# A nanobody against the KH-like domain of the GTPase Der

A tyrosine on one strand of the target meets all three binding loops of a nanobody, CDR1, CDR2 and CDR3. The target is the KH-like domain of the GTPase Der from Buchnera aphidicola subsp. Schizaphis graminum. Nothing here rests on measurement: every structure and every effect on binding is predicted.

Target sequence: KKIKTSQVMKIMHKAVKKHQPPIINGRRIKLKYAHLGNSNPIEIMIHGNQVKNLSLCYKKYLKNFFYKTLKMNGTPIKIQFKETM

Starting binder, 124 residues: QVQLVETGGGLVQPGGSLRLSCTASGFTINDYTMNWVRQAPGKGLEWLSLIAPGVDFTSYADSVKGRFTISRDNAKNTLYLQMNSLQPDDTAVYFCARGREDYAGGSVDGLDHWGQGTQVTVSS

Folding the sequences together gives this model.
């Protein structure tokens, strides 16, 4: 099943709305733009501010949210984070 | 099949405004990251702005931030660039372009379909 960037953007938006990233140094970590990477395994690239400070727990939350929403039945998903600036 | 057609260019005085349009066919613009890029005479391509698919995330090059606004009308499958406070160094051919699914944003790398461009000239 083919995944589109628009689906990834909408899913990220919903995930953040349901459970916001933490505030670090007086500013909330922001997930801003997402796109696809490699397709084997499916790779989702997320760009944002202060994303280097995301906890392992929040990263697992995002991975599980994508996995459940995209109905990935045994298909591995890889999420990578990049700083925007 | 995939086609992008820019319109709305022209001659304008310094300090003036223009609104560019880009009508897409063969695909739905809200499914892709859409971009504006320009090329000034004798210069290379300069990425200006993007709008993300599915949500209202936008980003701008520092050279146009605060003066240019990207938007889209999904019902008309049309991308817009509102350009305010135009200066002579904004003179260029302006292109709309579609990003691939792996487009990282902020550059011309990964733009797979381009329009023909529309000329904008800012002169006294």
């Amino acid at each position: 099943k083919k995944i589109k960037t628009s689906q990834v953007m909408k899913i990220m938006h919903k995930a953040v709305k349901k459970h916001q990233p933490p505030i670090i140094n007086g500013r909330r970590i922001k997930l801003k733009y997402a796109h696809l990477g490699n397709s084997n395994p499916i790779e989702i690239m997320i760009h944002g501010n202060q994303v280097k400070n995301l906890s392992l727990c929040y990263k697992k939350y995002l991975k599980n949210f994508f996995y459940k929403t995209l109905k990935m039945n045994g298909t591995p998903i890889k999420i990578q984070f990049k700083e925007t600036m | 099949q995939v086609q992008l057609v820019e319109t709305g260019g022209g001659l304008v005085q310094p300090g003036g405004s223009l609104r560019l349009s880009c009508t897409a066919s063969g695909f739905t613009i809200n499914d892709y990251t859409m971009n504006w890029v320009r090329q000034a005479p004798g210069k290379g391509l300069e990425w200006l702005s993007l709008i993300a698919p599915g949500v209202d995330f936008t980003s701008y090059a520092d050279s146009v931030k605060g003066r240019f606004t990207i938007s889209r009308d999904n019902a008309k499958n049309t991308l817009y660039l509102q350009m305010n406070s135009l200066q002579p160094d904004d003179t260029a051919v302006y292109f709309c372009a579609r990003g691939r699914e792996d487009y990282a944003g902020g550059s011309v790398d990964g733009l797979d379909h381009w329009g023909q461009g529309t000329q904008v000239t800012v002169s006294s």

Residues are numbered sequentially along each chain, without an antibody scheme. The tyrosine is target Tyr33, whose strand also carries Lys32, His35 and Leu36. A nearby helix presents Thr5, Ser6, Met9, Lys10 and His13, and loops supply Lys2, Lys4 and Met85. Each step applies its swaps to the best design so far.

Step 1. D102S and A104H alter CDR3, where the Asp102 backbone hydrogen-bonds to target His35 and Ala104 grazes target Tyr33, His35 and His47. Predicted binding after these swaps is greatly reduced. The variant has no reliable docking position and is dropped. A histidine may crowd the target's rings, but the two effects cannot be separated.

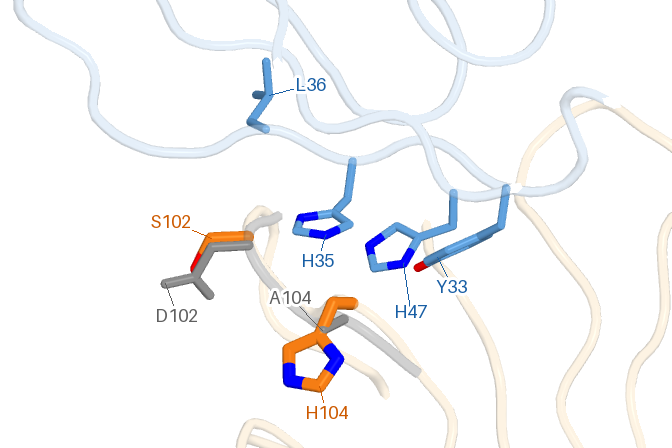
D102S and A104H are overlaid on the earlier pose, with old side chains gray, new ones orange, and target Tyr33, His35, Leu36 and His47 blue. Each close-up shows one of several predicted models, with close polar atoms joined by dashes; some don't hold up in repeat predictions, and the text doesn't count them.

Step 2. D102E alone lengthens the residue whose backbone bonds to target His35. With it in place, modelled binding is far weaker than for the best design so far. No convincing complex forms, and Asp102 stays. Since the charge is unchanged, the shorter side chain probably matters for fit or loop shape.

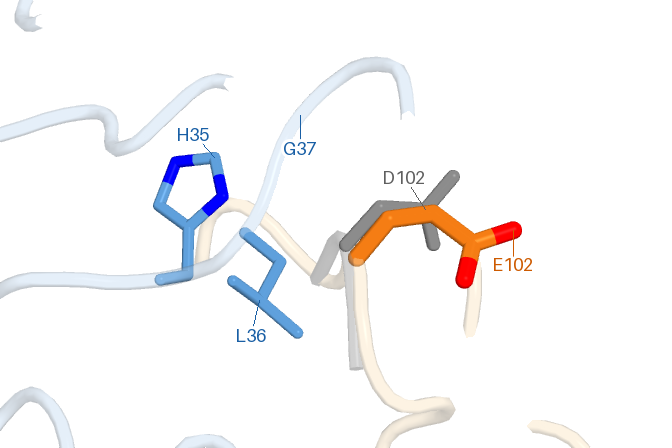
D102E is overlaid on the earlier pose beside target His35, Leu36 and Gly37.

Step 3. V55Y replaces a CDR2 valine lying against target Met9, Lys10 and His13, and V108T replaces a CDR3 valine with no lasting contact. When both enter the binder, predicted affinity rises, and they are carried forward. Neither new residue touches the target consistently. Elsewhere, binder Asp31 gains contacts with target Lys4 and Ser6, and binder Phe57 with target Met85, while binder Glu101 loses its hydrogen bonds to target Thr5. The binder may settle differently, though neither swap can claim the credit.

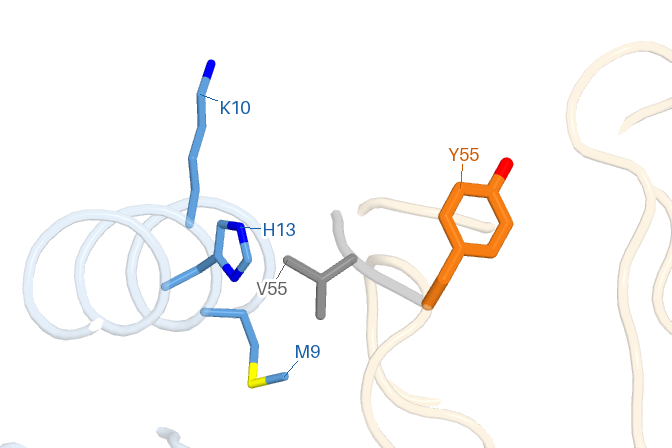
V55Y is shown with target Met9, Lys10 and His13.

Step 4. Y32E in CDR1 and R100T in CDR3 replace residues that only brush target Lys4 and Thr5, respectively. In this binder, the pair sharply reduces computed binding and is discarded. Glu32 makes no stable contact, and Thr100 still brushes target Thr5. Such small changes do not explain the loss; the original residues may support the loops.

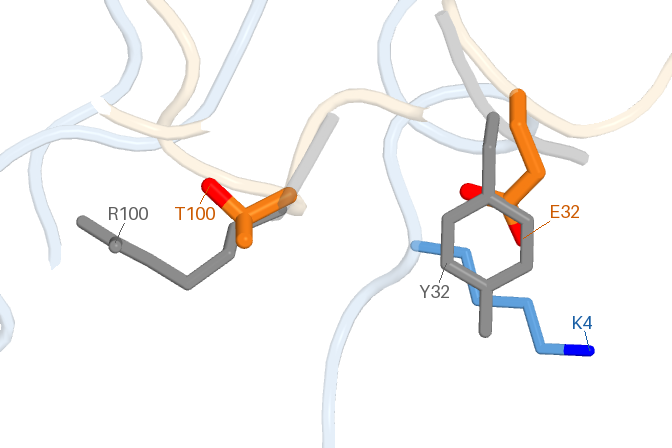
Y32E and R100T appear with target Lys4.

Step 5. D31Q changes the CDR1 aspartate that forms a salt bridge with target Lys4 and hydrogen bonds with Ser6. A52Y enlarges a CDR2 alanine tucked against target Met9 and Tyr33. For this variant, binding is expected to deteriorate severely. It finds no dependable placement and is set aside. Lost charge, crowding by the ring, or both could be responsible.

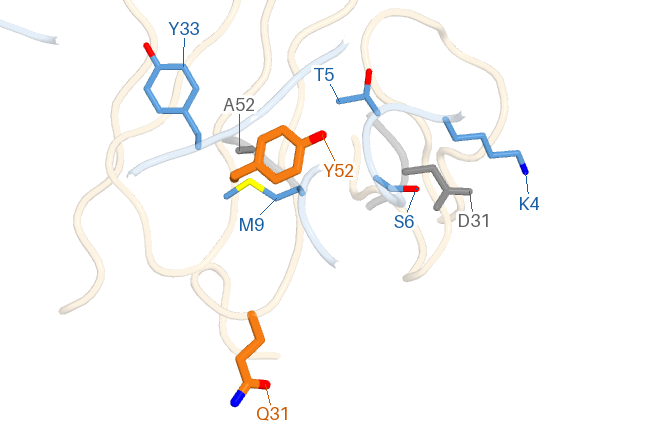
D31Q and A52Y are shown among target Lys4, Thr5, Ser6, Met9 and Tyr33.

Step 6. D31P replaces the same aspartate, while F57Y adds a hydroxyl to the CDR2 ring resting on target Lys32, Tyr33, Thr84 and Met85. Predicted binding after the pair is reduced, so neither is kept. Pro31 retains the backbone bond to target Ser6 but loses the salt bridge and side-chain hydrogen bond, and Tyr57 touches only target Lys32 and Tyr33. Binder Ala52 also leaves target Met9. These losses plausibly outweigh a new contact between binder Asp102 and target Leu36.

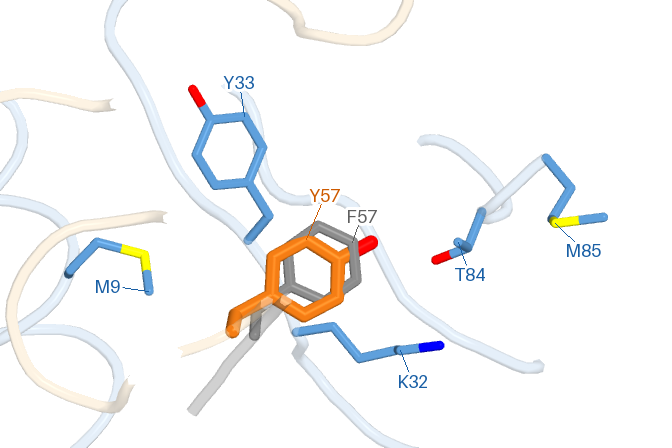
F57Y is shown with target Met9, Lys32, Tyr33, Thr84 and Met85.

Step 7. T33E replaces the CDR1 threonine that touches and hydrogen-bonds to target Tyr33, and P53A replaces the CDR2 proline seated on target Thr5, Ser6 and Met9. With both in place, modelled binding is far weaker. No trustworthy pose emerges, and the pair is dropped. A charge beside the tyrosine or looser packing on the helix might be the cause.

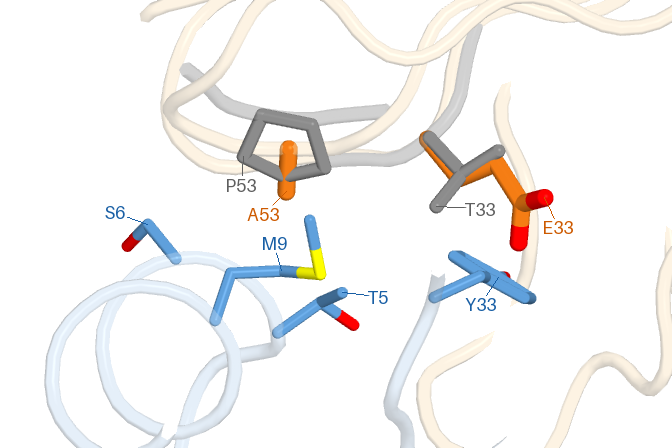
T33E and P53A are overlaid on the earlier pose with target Thr5, Ser6, Met9 and Tyr33.

Step 8. P53S changes that helix-facing proline, and A104K changes the alanine skimming target Tyr33, His35, His47 and Met85. When these enter the binder, predicted affinity falls steeply. The variant lacks a credible pose and is rejected. Serine gives up proline's rigidity, and lysine may be too long for its position.

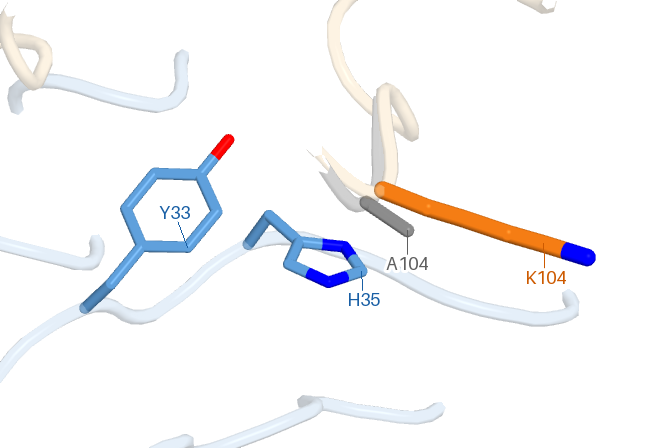
A104K is overlaid on the earlier pose beside target Tyr33 and His35.

Step 9. Y55V returns valine in place of a tyrosine without steady contacts, while A104S adds a hydroxyl to the alanine near the target's strands. In this binder, the swaps greatly reduce computed binding and are not retained. Docking becomes uncertain, so contacts offer no explanation, although the result fits a contribution from Tyr55 in step 3.

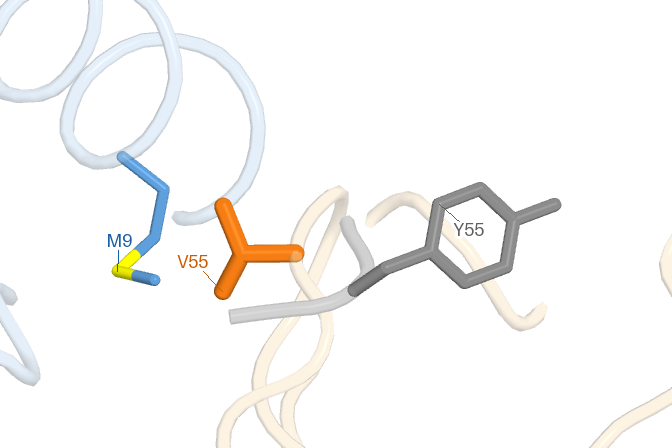
Y55V is overlaid on the earlier pose near target Met9.

Step 10. I29F exchanges a CDR1 isoleucine that makes no regular contact with the target. For this variant, binding is predicted to improve, and it becomes the best design so far. Phe29 also stays off the target. The backbone of binder Glu101 regains a hydrogen bond to target Thr5, while binder Ala52 and Pro53 lose touch with target Met9. The ring probably acts indirectly, perhaps by bracing CDR1.

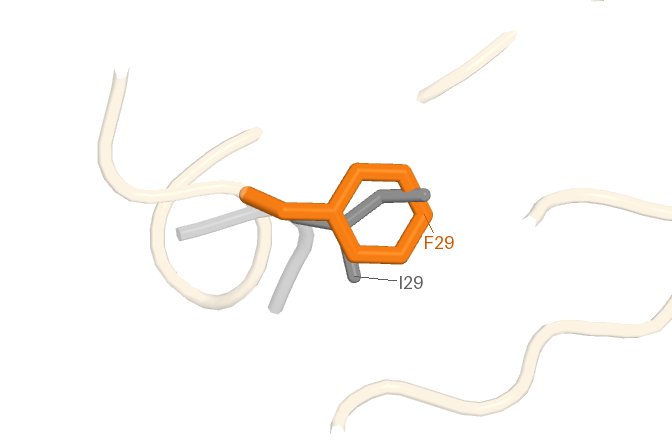
I29F is shown with no target residue near enough to draw.

Step 11. P53N alone replaces the proline, which now rests on target Thr5 and Ser6. Predicted binding after this swap is greatly reduced. The binder has no well-defined placement, and Pro53 stays. Its compact ring probably both shapes CDR2 and fits the helix in a way that flexible, polar asparagine cannot.

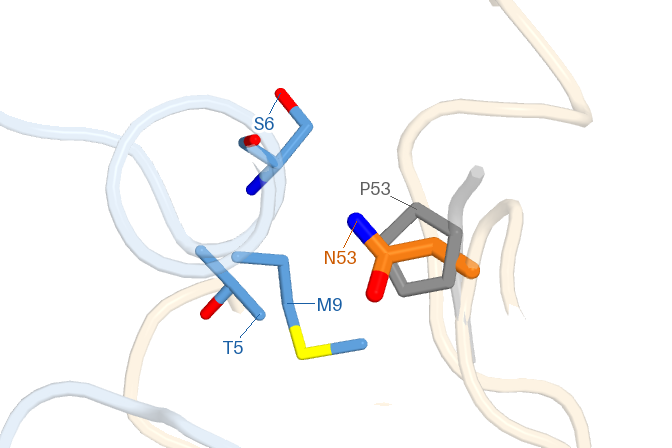
P53N appears with target Thr5, Ser6 and Met9.

Step 12. P53R and A104Y put large side chains in place of the proline on the target's helix and the alanine grazing its strands. With them in place, modelled binding is far weaker than for the best design so far. No reliable complex results, and both are discarded. Crowding is possible, though losing the proline may suffice.

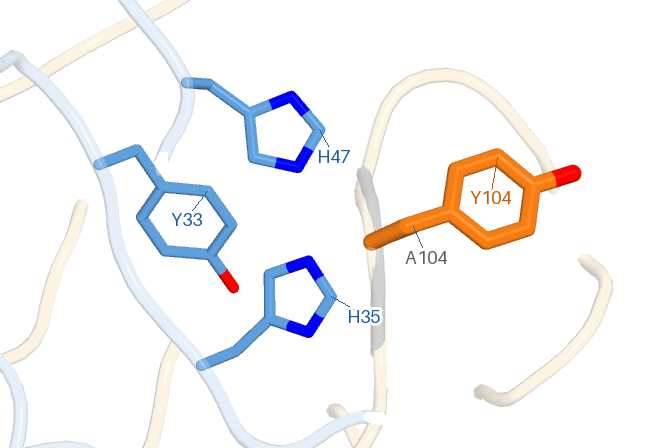
A104Y is overlaid on the earlier pose with target Tyr33, His35 and His47.

Step 13. D31E lengthens the aspartate that touches target Lys4 and hydrogen-bonds to Ser6, and G105F replaces a CDR3 glycine just reaching target Met85. When both enter the binder, predicted affinity drops sharply. The pose is unresolved, and neither is kept. Glutamate may overreach the serine, or the loop may need glycine's flexibility.

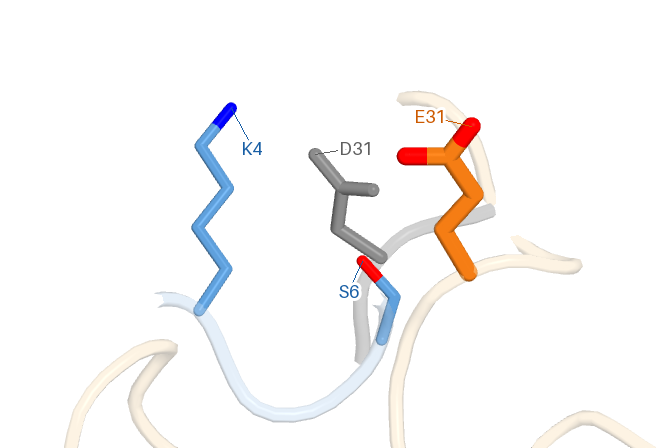
D31E is shown beside target Lys4 and Ser6.

Step 14. D31E is now paired with E101D. In CDR3, Glu101 forms salt bridges with target Lys2 and Lys4, and its backbone bonds to target Thr5 and Leu36. In this binder, the pair reduces computed binding and is dropped. Glu31 touches target Ser6 without hydrogen bonding, while Asp101 adds bonds to target Thr5 but loses both salt bridges. The reach of these acids seems to matter as well as their charge.

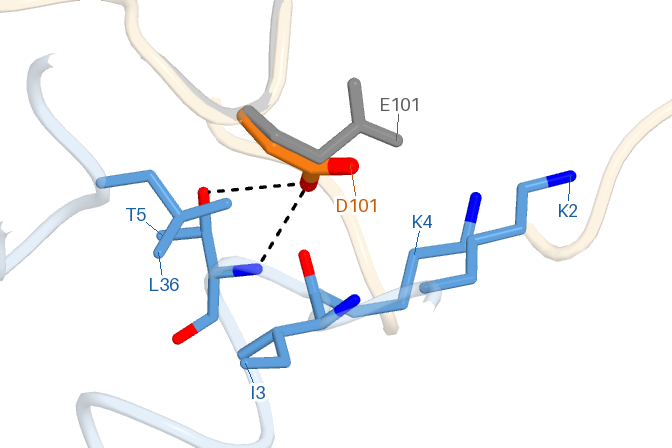
E101D appears with target Lys2, Ile3, Lys4, Thr5 and Leu36.

Step 15. T33M alone replaces the threonine hydrogen-bonded to target Tyr33. For this variant, binding is expected to deteriorate greatly. No convincing pose is found, and Thr33 remains. Methionine lacks the hydroxyl and is longer, so it probably forfeits the bond and fits poorly.

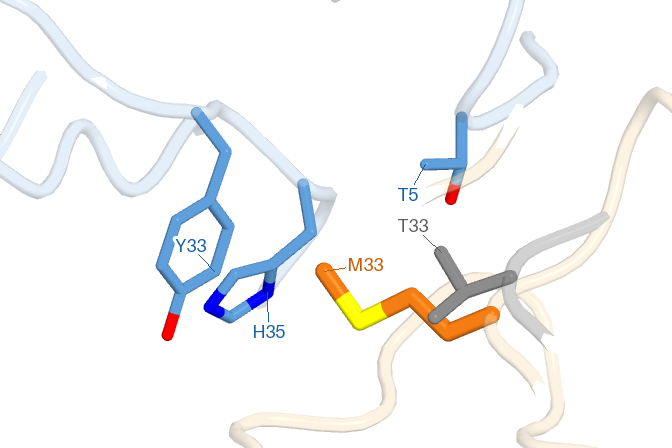
T33M is shown with target Thr5, Tyr33 and His35.

Step 16. S59K replaces a CDR2 serine in glancing contact with target Met85. Predicted binding after the swap is essentially unchanged, and it is not adopted. Lys59 finds no steady partner, and binder Glu101 loses its packing against target Lys2. The new side chain probably points into solvent.

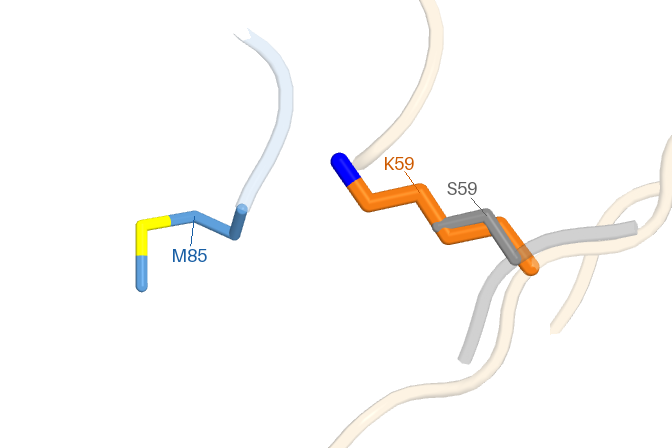
S59K appears near target Met85.

Step 17. D31E again alters the partner of target Ser6, this time with Y55V, whose tyrosine now lies against target Lys10 and His13. With both in place, modelled binding is far weaker, and they are rejected. Glu31 forms a salt bridge with target Lys4 but loses the hydrogen bonds to Ser6. Val55 has no lasting contact, and binder Glu101 parts from target Lys2. The new salt bridge apparently cannot offset these losses.

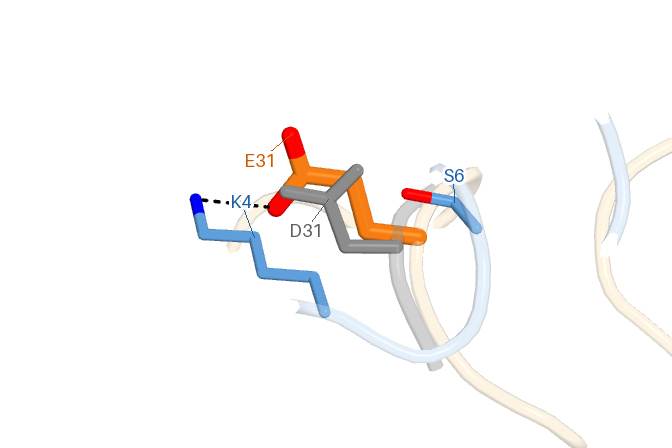
D31E is drawn with target Lys4 and Ser6.

Step 18. Y55V removes the same ring from the target's helix, while E101K reverses the charge paired with target Lys2 and Lys4. When these enter the binder, predicted affinity falls heavily. The variant has no dependable pose and is dropped. Repulsion between lysines is plausible, but every variant that restores Val55 fares badly.

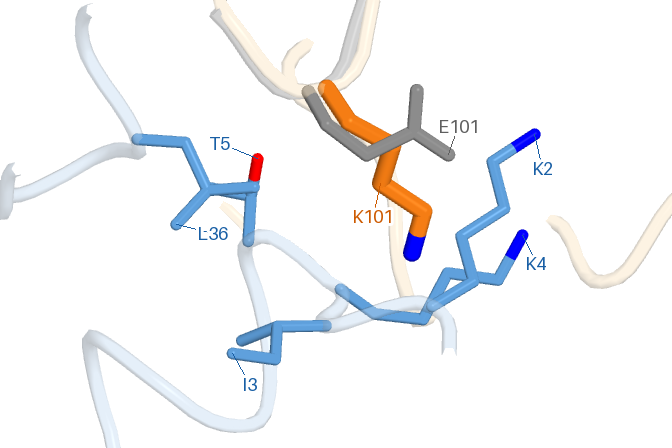
E101K is overlaid on the earlier pose with target Lys2, Ile3, Lys4, Thr5 and Leu36.

The best design overall comes from step 10. It carries I29F, V55Y and V108T, has a confidently modelled interface, and is predicted to bind far better than the starting binder.

Final sequence: QVQLVETGGGLVQPGGSLRLSCTASGFTFNDYTMNWVRQAPGKGLEWLSLIAPGYDFTSYADSVKGRFTISRDNAKNTLYLQMNSLQPDDTAVYFCARGREDYAGGSTDGLDHWGQGTQVTVSS

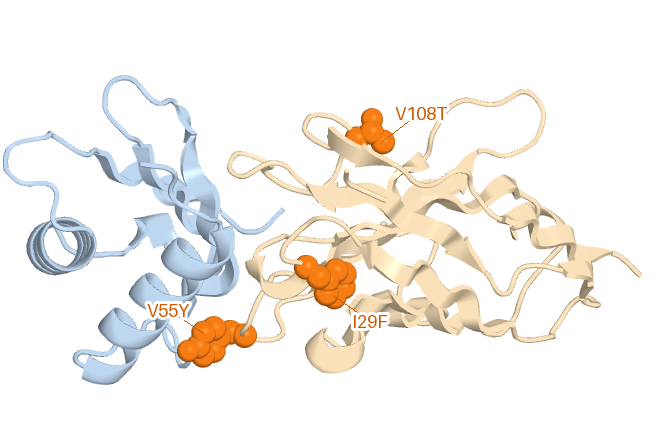
The final complex shows the target in pale blue and the binder in pale orange, with side chains that differ from the start as orange spheres.

The predictions favor a binder that surrounds target Tyr33 with a small hydrogen-bonding Thr33, a compact Ala52, an aromatic Phe57 and the backbone of Tyr103. Against the target's helix they favor rigid Pro53 and aromatic Tyr55. They also favor acids of particular lengths: Asp31 for target Ser6, Glu101 for target Lys2 and Lys4, and aspartate at binder position 102. Away from the interface, binder Phe29 appears to help indirectly, and position 59 tolerates lysine.

The clearest swaps to avoid are D102E, P53N and T33M, each very costly to predicted binding on its own. Changes at binder positions 31, 101 and 104, or a return to Val55, also look unfavorable, although that evidence comes only from paired swaps, as does the support for Ala52 and Phe57.